# Redesigning a minibinder against a phage protein

The target is a phage protein: MKIEGLKIGQTVFVKGIITDIEKDEILDLEIHTSENNFYVNSSDVYASPIQQKIEVPQCVIDWVDDSRERDYEFDEWFDPDNHPLEVYKWLNCKNKRQADINALALVTLIVNGPDAVTVQKEKLYTVEIPNPNRNSKGCAKFRLEKLGDKVYLVKRKSKDVYQNKDSQKLTEQEIRKDFDWAWQQGFAEEVTE

The starting minibinder: QLKIEDFTRMIISTMFALKEDPTEDGKRLAIETLERIKEEAEKQGYFTVAEVSQNLIQQIEAQ

Structure prediction before any mutation:
């Protein structure tokens, strides 16, 4: 890290080695860096720097959990023949750098366990399509709803919007499969929770 | 200098090589390689990679 980029008050991390442990002391650890020895309380020490955890799709987490129950060895998780379609797509996404980050996320999940990653929250949308009828007021609106694996265009009263069922909360992929035109026209509004 | 994709490939390649040669010499080579990966990852600030490498070393030593 170059000194020109540093500011007073900036949090930094330094590699240290524990050189002595004295359990009965308030400052119970002796830490050795390249130039210095100093004493700290063990509760103030991080075994590694605090880092934002890598996000992993729920489908990958579920697959790894299932694969552990089947006693997978390390190489089996990286055999493409063993990848469910959605795991394969995630590992082989279009962006090469993102694909490499996703591969590291899989290694991290496998080796360090599920607590080393966070679940990627998939954004949900409601889709409301204006009714083109000529001049009716208070009329129902067309909404997309999911039933099973399929999305349907249904006619709902406007006040039913505030009682949104989970069936009206759709992913981008679910909308764009059969209603890409509605997505392109901007009729999808993100559900904020 | 190594990039995040290089570390990932090196870890995966090391574990595949160990699978192909699971002798005591193969284990020793894998551990040595993972220690170098850990050190370089720490140097470059990839501490998740370093943690993965250390956990793999411990797993191999427990075999």
């Amino acid at each position: 890290m170059k000194i020109e980029g540093l500011k007073i008050g900036q949090t930094v991390f330094v590699k240290g080695i524990i050189t002595d442990i004295e359990k009965d002391e308030i400052l119970d650890l002796e830490i050795h860096t390249s130039e210095n020895n100093f004493y700290v309380n063990s509760s103030d020490v991080y075994a590694s720097p605090i880092q934002q955890k890598i996000e992993v799709p729920q489908c990958v987490i579920d697959w790894v959990d299932d694969s552990r129950e089947r006693d997978y060895e390390f190489d089996e998780w990286f055999d493409p023949d063993n990848h469910p379609l959605e795991v394969y797509k995630w590992l082989n996404c279009k962006n090469k750098r993102q694909a490499d980050i996703n591969a590291l996320a899989l290694v991290t999940l496998i080796v360090n366990g599920p607590d080393a990653v966070t679940v990627q929250k998939e954004k949900l949308y409601t889709v409301e399509i204006p009714n083109p009828n000529r001049n009716s007021k208070g009329c129902a609106k067309f909404r997309l709803e999911k039933l099973g694996d399929k999305v349907y265009l249904v006619k709902r009263k406007s006040k039913d919007v505030y009682q949104n069922k989970d069936s009206q909360k759709l992913t981008e992929q679910e909308i764009r499969k059969d209603f890409d035109w509605a997505w392109q026209q901007g009729f999808a509004e993100e559900v904020t929770e | 200098q190594l990039k995040i994709e290089d570390f990932t490939r090196m870890i995966i390649s090391t574990m595949f090589a160990l699978k192909e040669d699971p002798t005591e010499d193969g284990k020793r080579l894998a551990i040595e390689t993972l220690e170098r990966i850990k050190e370089e990852a720490e140097k470059q600030g990839y501490f998740t990679v370093a943690e993965v490498s250390q956990n793999l070393i411990q797993q191999i030593e427990a075999q």

All structures here are models, and every effect on binding is an estimate that no experiment has tested.

## Helix 3 and the end of helix 1

Compare the Thr48Gln variant with the starting design: which is predicted to bind more tightly? The variant. On the binder's helix 3, Thr48 hydrogen bonds to target Gln51 and rests against Thr108. Glutamine keeps only the backbone bond to Gln51 and trades Thr108 for target Ile54. Its longer reach may explain the gain, which comes despite a lost salt bridge between binder Arg9 and target Asp100. This variant becomes the current lead.

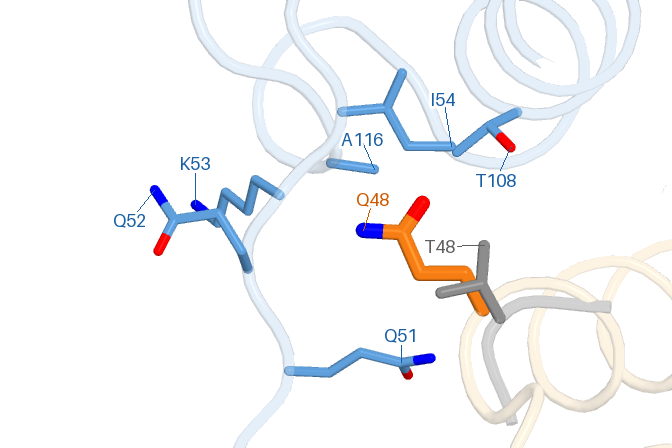
Thr48Gln near target Gln51, Ile54 and Thr108, with the old side chain gray, the new one orange and target residues blue. Dashes in these pictures mark polar contacts in a single prediction; the text goes by what most predictions agree on, which may be fewer bonds.

Does a variant with Lys19Ile, Tyr46Phe and Glu51Tyr retain less predicted affinity than the current lead? Yes, it retains less. Lys19, on helix 1, forms salt bridges with target Glu73 and Asp75, while uncharged isoleucine can only lean on Phe74 and Asp75. Loop residue 46 goes from no steady contact to grazing target Gln51, and Tyr51 lies against target Asn112 as glutamate did. The lost charge pairing is a plausible cause, though the three substitutions cannot be separated.

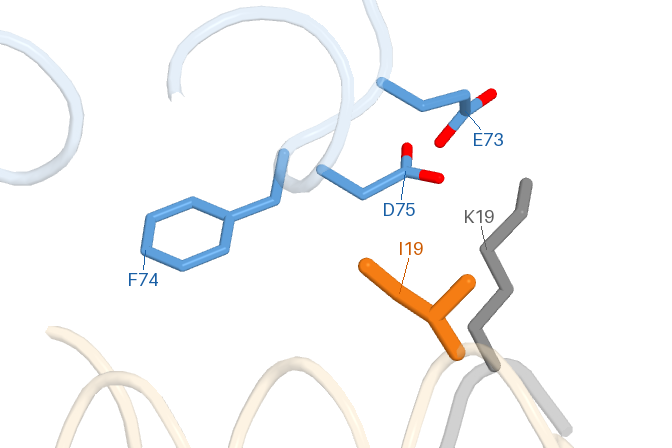
Lys19Ile beside target Glu73, Phe74 and Asp75.

Would the Leu56Gln variant be preferred over the current lead for engaging the target? No, the lead is predicted to bind far better. Leu56, on helix 3, sits against target Val111, and with glutamine there the binder has no reliable placement. A polar amide is probably a poor partner for this hydrophobic spot.

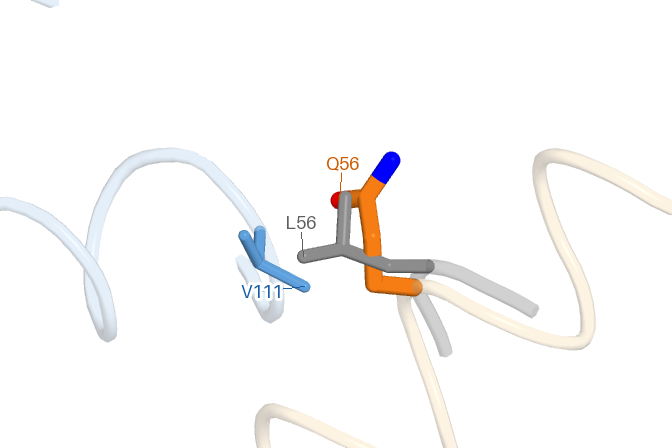
Leu56Gln next to target Val111.

Does Glu51Val weaken or strengthen the binder's modeled grip? It weakens it. Glu51 lies against target Asn112, whereas valine only brushes Asn112 and Ser48. A short, nonpolar side chain seems to offer these polar neighbors little.

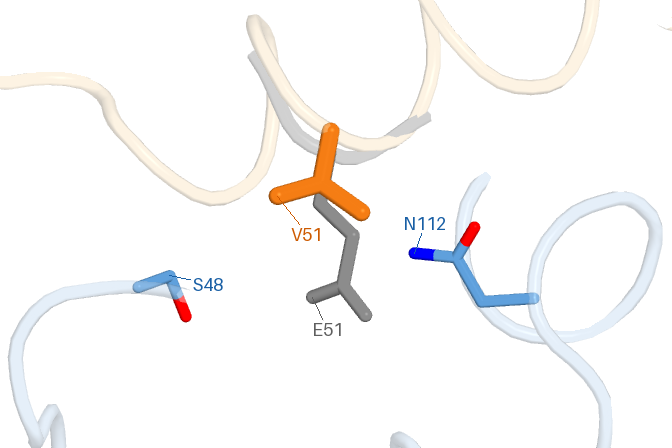
Glu51Val with target Ser48 and Asn112.

What is the net effect of Met15Leu on predicted binding? A net loss. Both side chains meet target Phe74 from helix 1, so the contacts alone do not explain it. Flexible methionine may fit the ring better than branched leucine does.

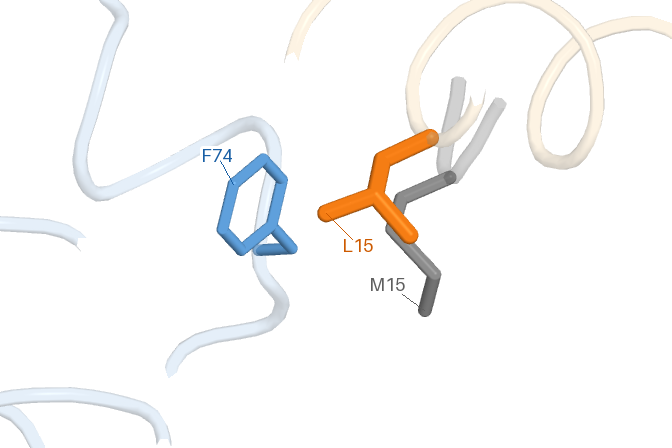
Met15Leu against target Phe74.

Is the Val52Ile variant expected to be a stronger binder than the current lead, or a weaker one? Neither; it binds about equally. Val52, on helix 3, touches target Thr108 and Val111, and isoleucine extends this to Val107. There is apparently room for the extra carbon but no clear reward, so valine stays.

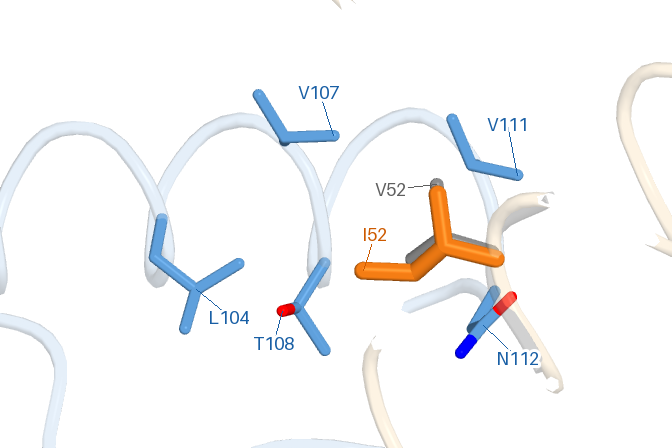
Val52Ile among target Val107, Thr108 and Val111.

Which should bind more tightly, the current lead or a variant carrying Tyr46Ser, Phe47Thr and Val52Tyr? The lead, by a wide margin. The variant cannot be placed on the target with any certainty. Tyr46 has no steady contact to lose, but Phe47 covers target Pro49 and Gln51, and Val52 sits against Thr108 and Val111. Removing one ring and crowding in another could each do harm, although neither is tested alone.

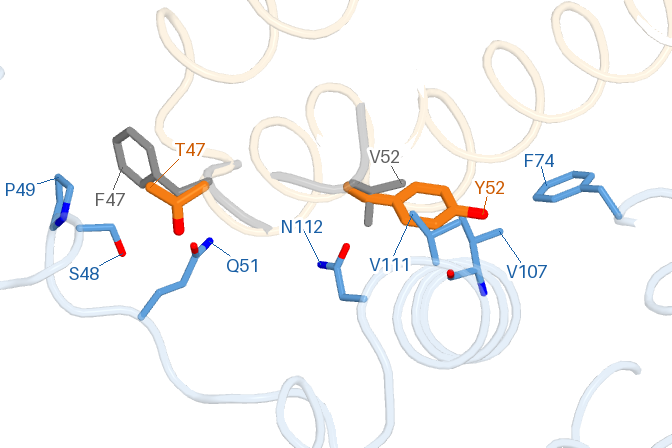
Val52Tyr and Phe47Thr, laid onto the earlier design's pose, near target Pro49, Gln51 and Val111.

## The middle of helix 1

Does the Thr8Arg variant hold less computed affinity than the current lead? Yes, far less. Thr8 nestles against target Ala103, and arginine leaves the model without a dependable binding arrangement. The helices probably approach too closely here for a long, charged side chain, even with acidic target Asp100 nearby.

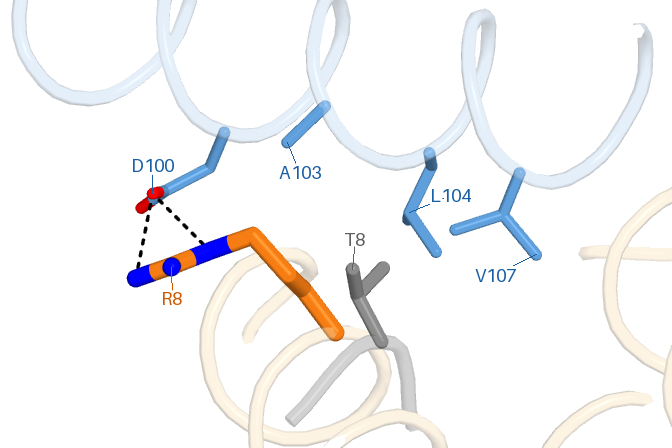
Thr8Arg facing target Asp100, Ala103, Leu104 and Val107.

Would a variant with Ile12Leu, Phe16Ile and Tyr46Leu be preferred over the current lead? No; neither is predicted to bind better. Position 12 keeps target Phe74 and Phe78 but loses Val107, and position 16 gives up both rings, keeping only Asp75. Meanwhile Leu46 skims target Gln51, and binder Ile4 picks up target Asp100. The thinner hydrophobic packing is tolerated in this combination, perhaps offset by the new contacts. The lead is unchanged.

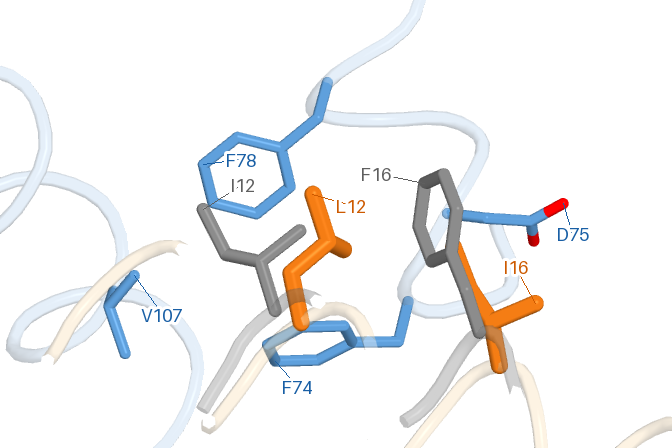
Ile12Leu and Phe16Ile with target Phe74, Asp75, Phe78 and Val107.

Does Thr8Ser loosen or tighten the predicted hold on the target? It tightens it greatly. Where threonine touches only target Ala103, serine also meets Leu104 and hydrogen bonds to the backbone of Asp100. Nearby, binder Glu5 is no longer close to the like charge of Asp100 and forms a salt bridge with target Arg97, while binder Arg9 settles against Asp100. Dropping a methyl group seems to let helix 1 seat better while keeping a useful hydroxyl. This variant is the new lead.

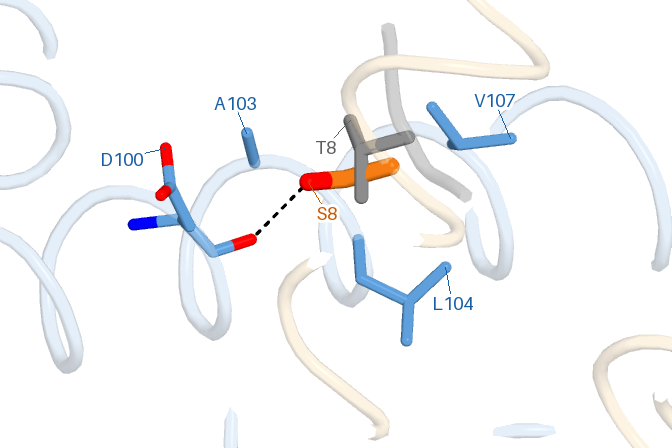
Thr8Ser beside target Asp100, Ala103 and Leu104.

## Away from the contact face

What does Gln58Arg do to modeled binding overall? It has essentially no net effect. Neither side chain makes steady contact with the target from this spot on helix 3. Binder Lys19 gains a salt bridge to target Asp75 elsewhere, without a clear benefit, and the substitution is left out of the lead.

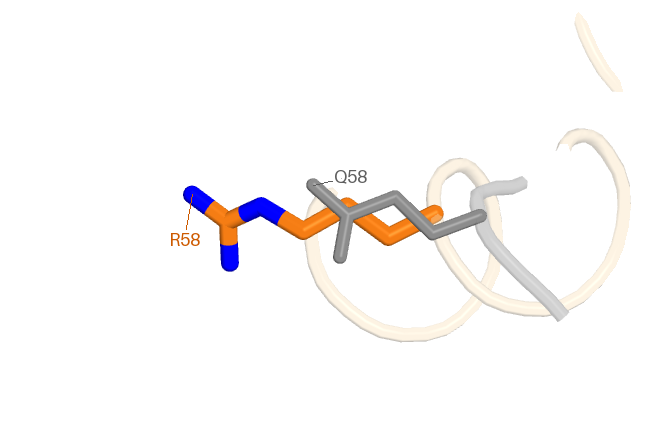
Gln58Arg, with no target residue close enough to draw.

Is a variant combining Lys43Arg, Ser53Ala and Gln58Arg predicted to be stronger or weaker than the current lead? Neither; it is roughly equivalent. Position 43 on helix 2 and positions 53 and 58 on helix 3 have no lasting target contact before or after, which probably explains the indifference. The salt bridge from binder Lys19 to target Asp75 appears again, and the lead stays as it is.

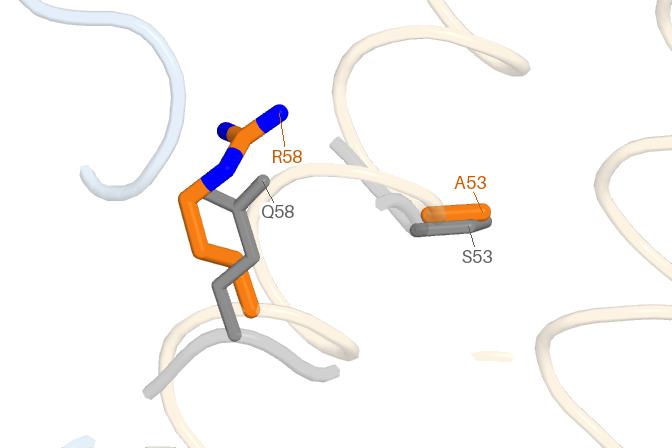
Gln58Arg and Ser53Ala, with no target residue near enough to show.

Set Ser53Ala alone against the current lead: which is computed to bind more tightly? They look equivalent. Alanine generally favors helices more than serine does, but neither engages the target here, and serine is kept.

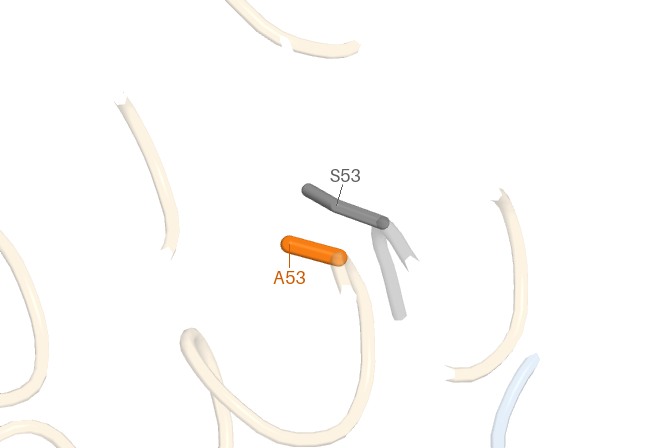
Ser53Ala, with no target residue within drawing range.

## Where the helices meet the target's hydrophobic patch

Does the Ile12Phe variant keep less predicted affinity than the current lead? Yes, much less. Ile12 fits among target Phe74, Phe78 and Val107, while phenylalanine loses Phe74 and reaches Ala103. Its neighbors suffer too: binder Ser8 stops touching target Leu104, and binder Phe16 loses target Asp75 and Phe78. The bulky ring appears to lever helix 1 out of position.

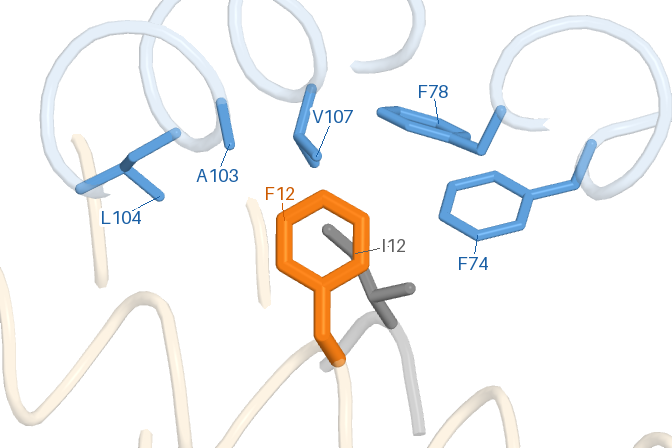
Ile12Phe among target Phe74, Phe78, Ala103 and Val107.

Would a variant with Ser8Thr, Phe16Leu and Val49Ile be favored over the current lead? No, the lead is expected to bind far better. Thr8 loses serine's hydrogen bond to target Asp100 and its contact with Leu104. Leu16 keeps target Asp75 but not Phe78, and Ile49, on helix 3, touches target Leu104 as valine did. Binder Glu5 leaves target Arg97 and again sits near the like charge of Asp100. Since this undoes the gains seen with Thr8Ser, position 8 is the likeliest cause, though the others may contribute.

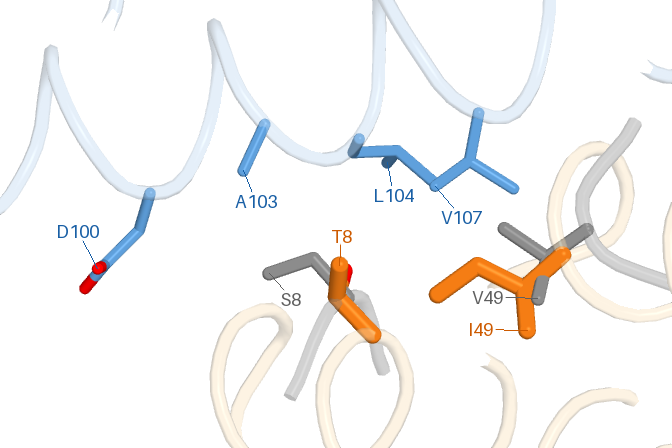
Ser8Thr and Val49Ile near target Asp100, Ala103, Leu104 and Val107.

## The outer surface and the rim

Do Gln1Asn, Glu40Gln and Gln58Arg together weaken or strengthen the predicted grip? They strengthen it. None of these positions, at the N-terminus and on helices 2 and 3, contacts the target steadily before or after, so direct contacts offer no explanation. Gln58Arg alone made little difference, which points to the other substitutions or to the combination, perhaps through overall charge. All three are carried into the new lead.

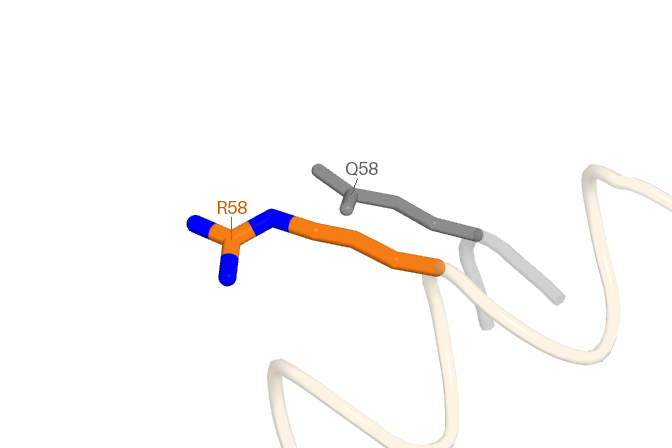
Gln58Arg, with no target residue close enough to appear.

What is the net effect of Glu51Ser on computed binding? Essentially none. Serine replaces glutamate's packing against target Asn112 with a hydrogen bond to it, while binder Gln48 loses a backbone hydrogen bond to the same residue. The changes may cancel, and Glu51 stays. Given the loss with valine, polarity seems to matter more here than length.

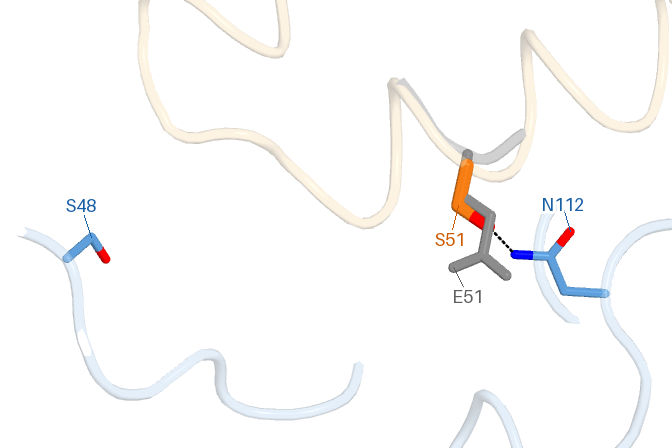
Glu51Ser with target Ser48 and Asn112.

## What the target wants from a binder

The best design overall carries Gln1Asn, Thr8Ser, Glu40Gln, Thr48Gln and Gln58Arg. It is predicted to bind far better than the starting design, with a confidently modeled interface.

Its sequence is: NLKIEDFSRMIISTMFALKEDPTEDGKRLAIETLERIKEQAEKQGYFQVAEVSQNLIRQIEAQ

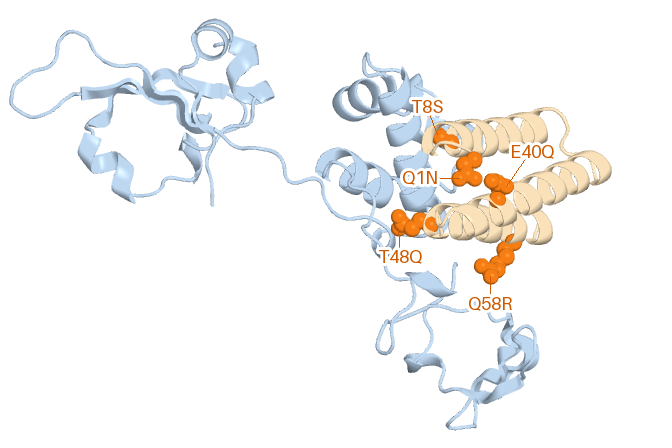
The whole final complex, with the target pale blue, the binder pale orange and side chains that differ from the start as orange spheres.

The predictions favor a close fit of helices 1 and 3 over the target's hydrophobic patch of Phe74, Phe78, Leu104, Val107 and Val111. Binder position 8 does best with serine, small enough to sit close and able to hydrogen bond to the target backbone. Position 12 suits a medium aliphatic side chain such as isoleucine, 15 prefers methionine to leucine, 52 accepts valine or isoleucine, and 56 favors hydrophobic leucine. Phe16 and Phe47 supply further packing, though they were only changed alongside other residues, and Phe16 was replaced once without a net cost.

Around that core, the models favor polar partners. Binder Glu5, Arg9, Lys19 and Glu42 pair with target Arg97, Asp100, Glu73 and Lys15, respectively. Glutamine is preferred to threonine at binder position 48, where it ends up hydrogen bonding to target Asn112 and Ala116. Binder Asn55 also bonds to Asn112, and the neighboring position 51 works with glutamate or serine.

The predictions argue against bulk at binder positions 8 and 12, a polar amide at 56 and valine at 51. Removing the charge at 19 or putting tyrosine at 52 also looks risky, on the weaker evidence of combined substitutions. Positions away from the target mostly tolerate change, and the one predicted gain made there has no clear structural explanation.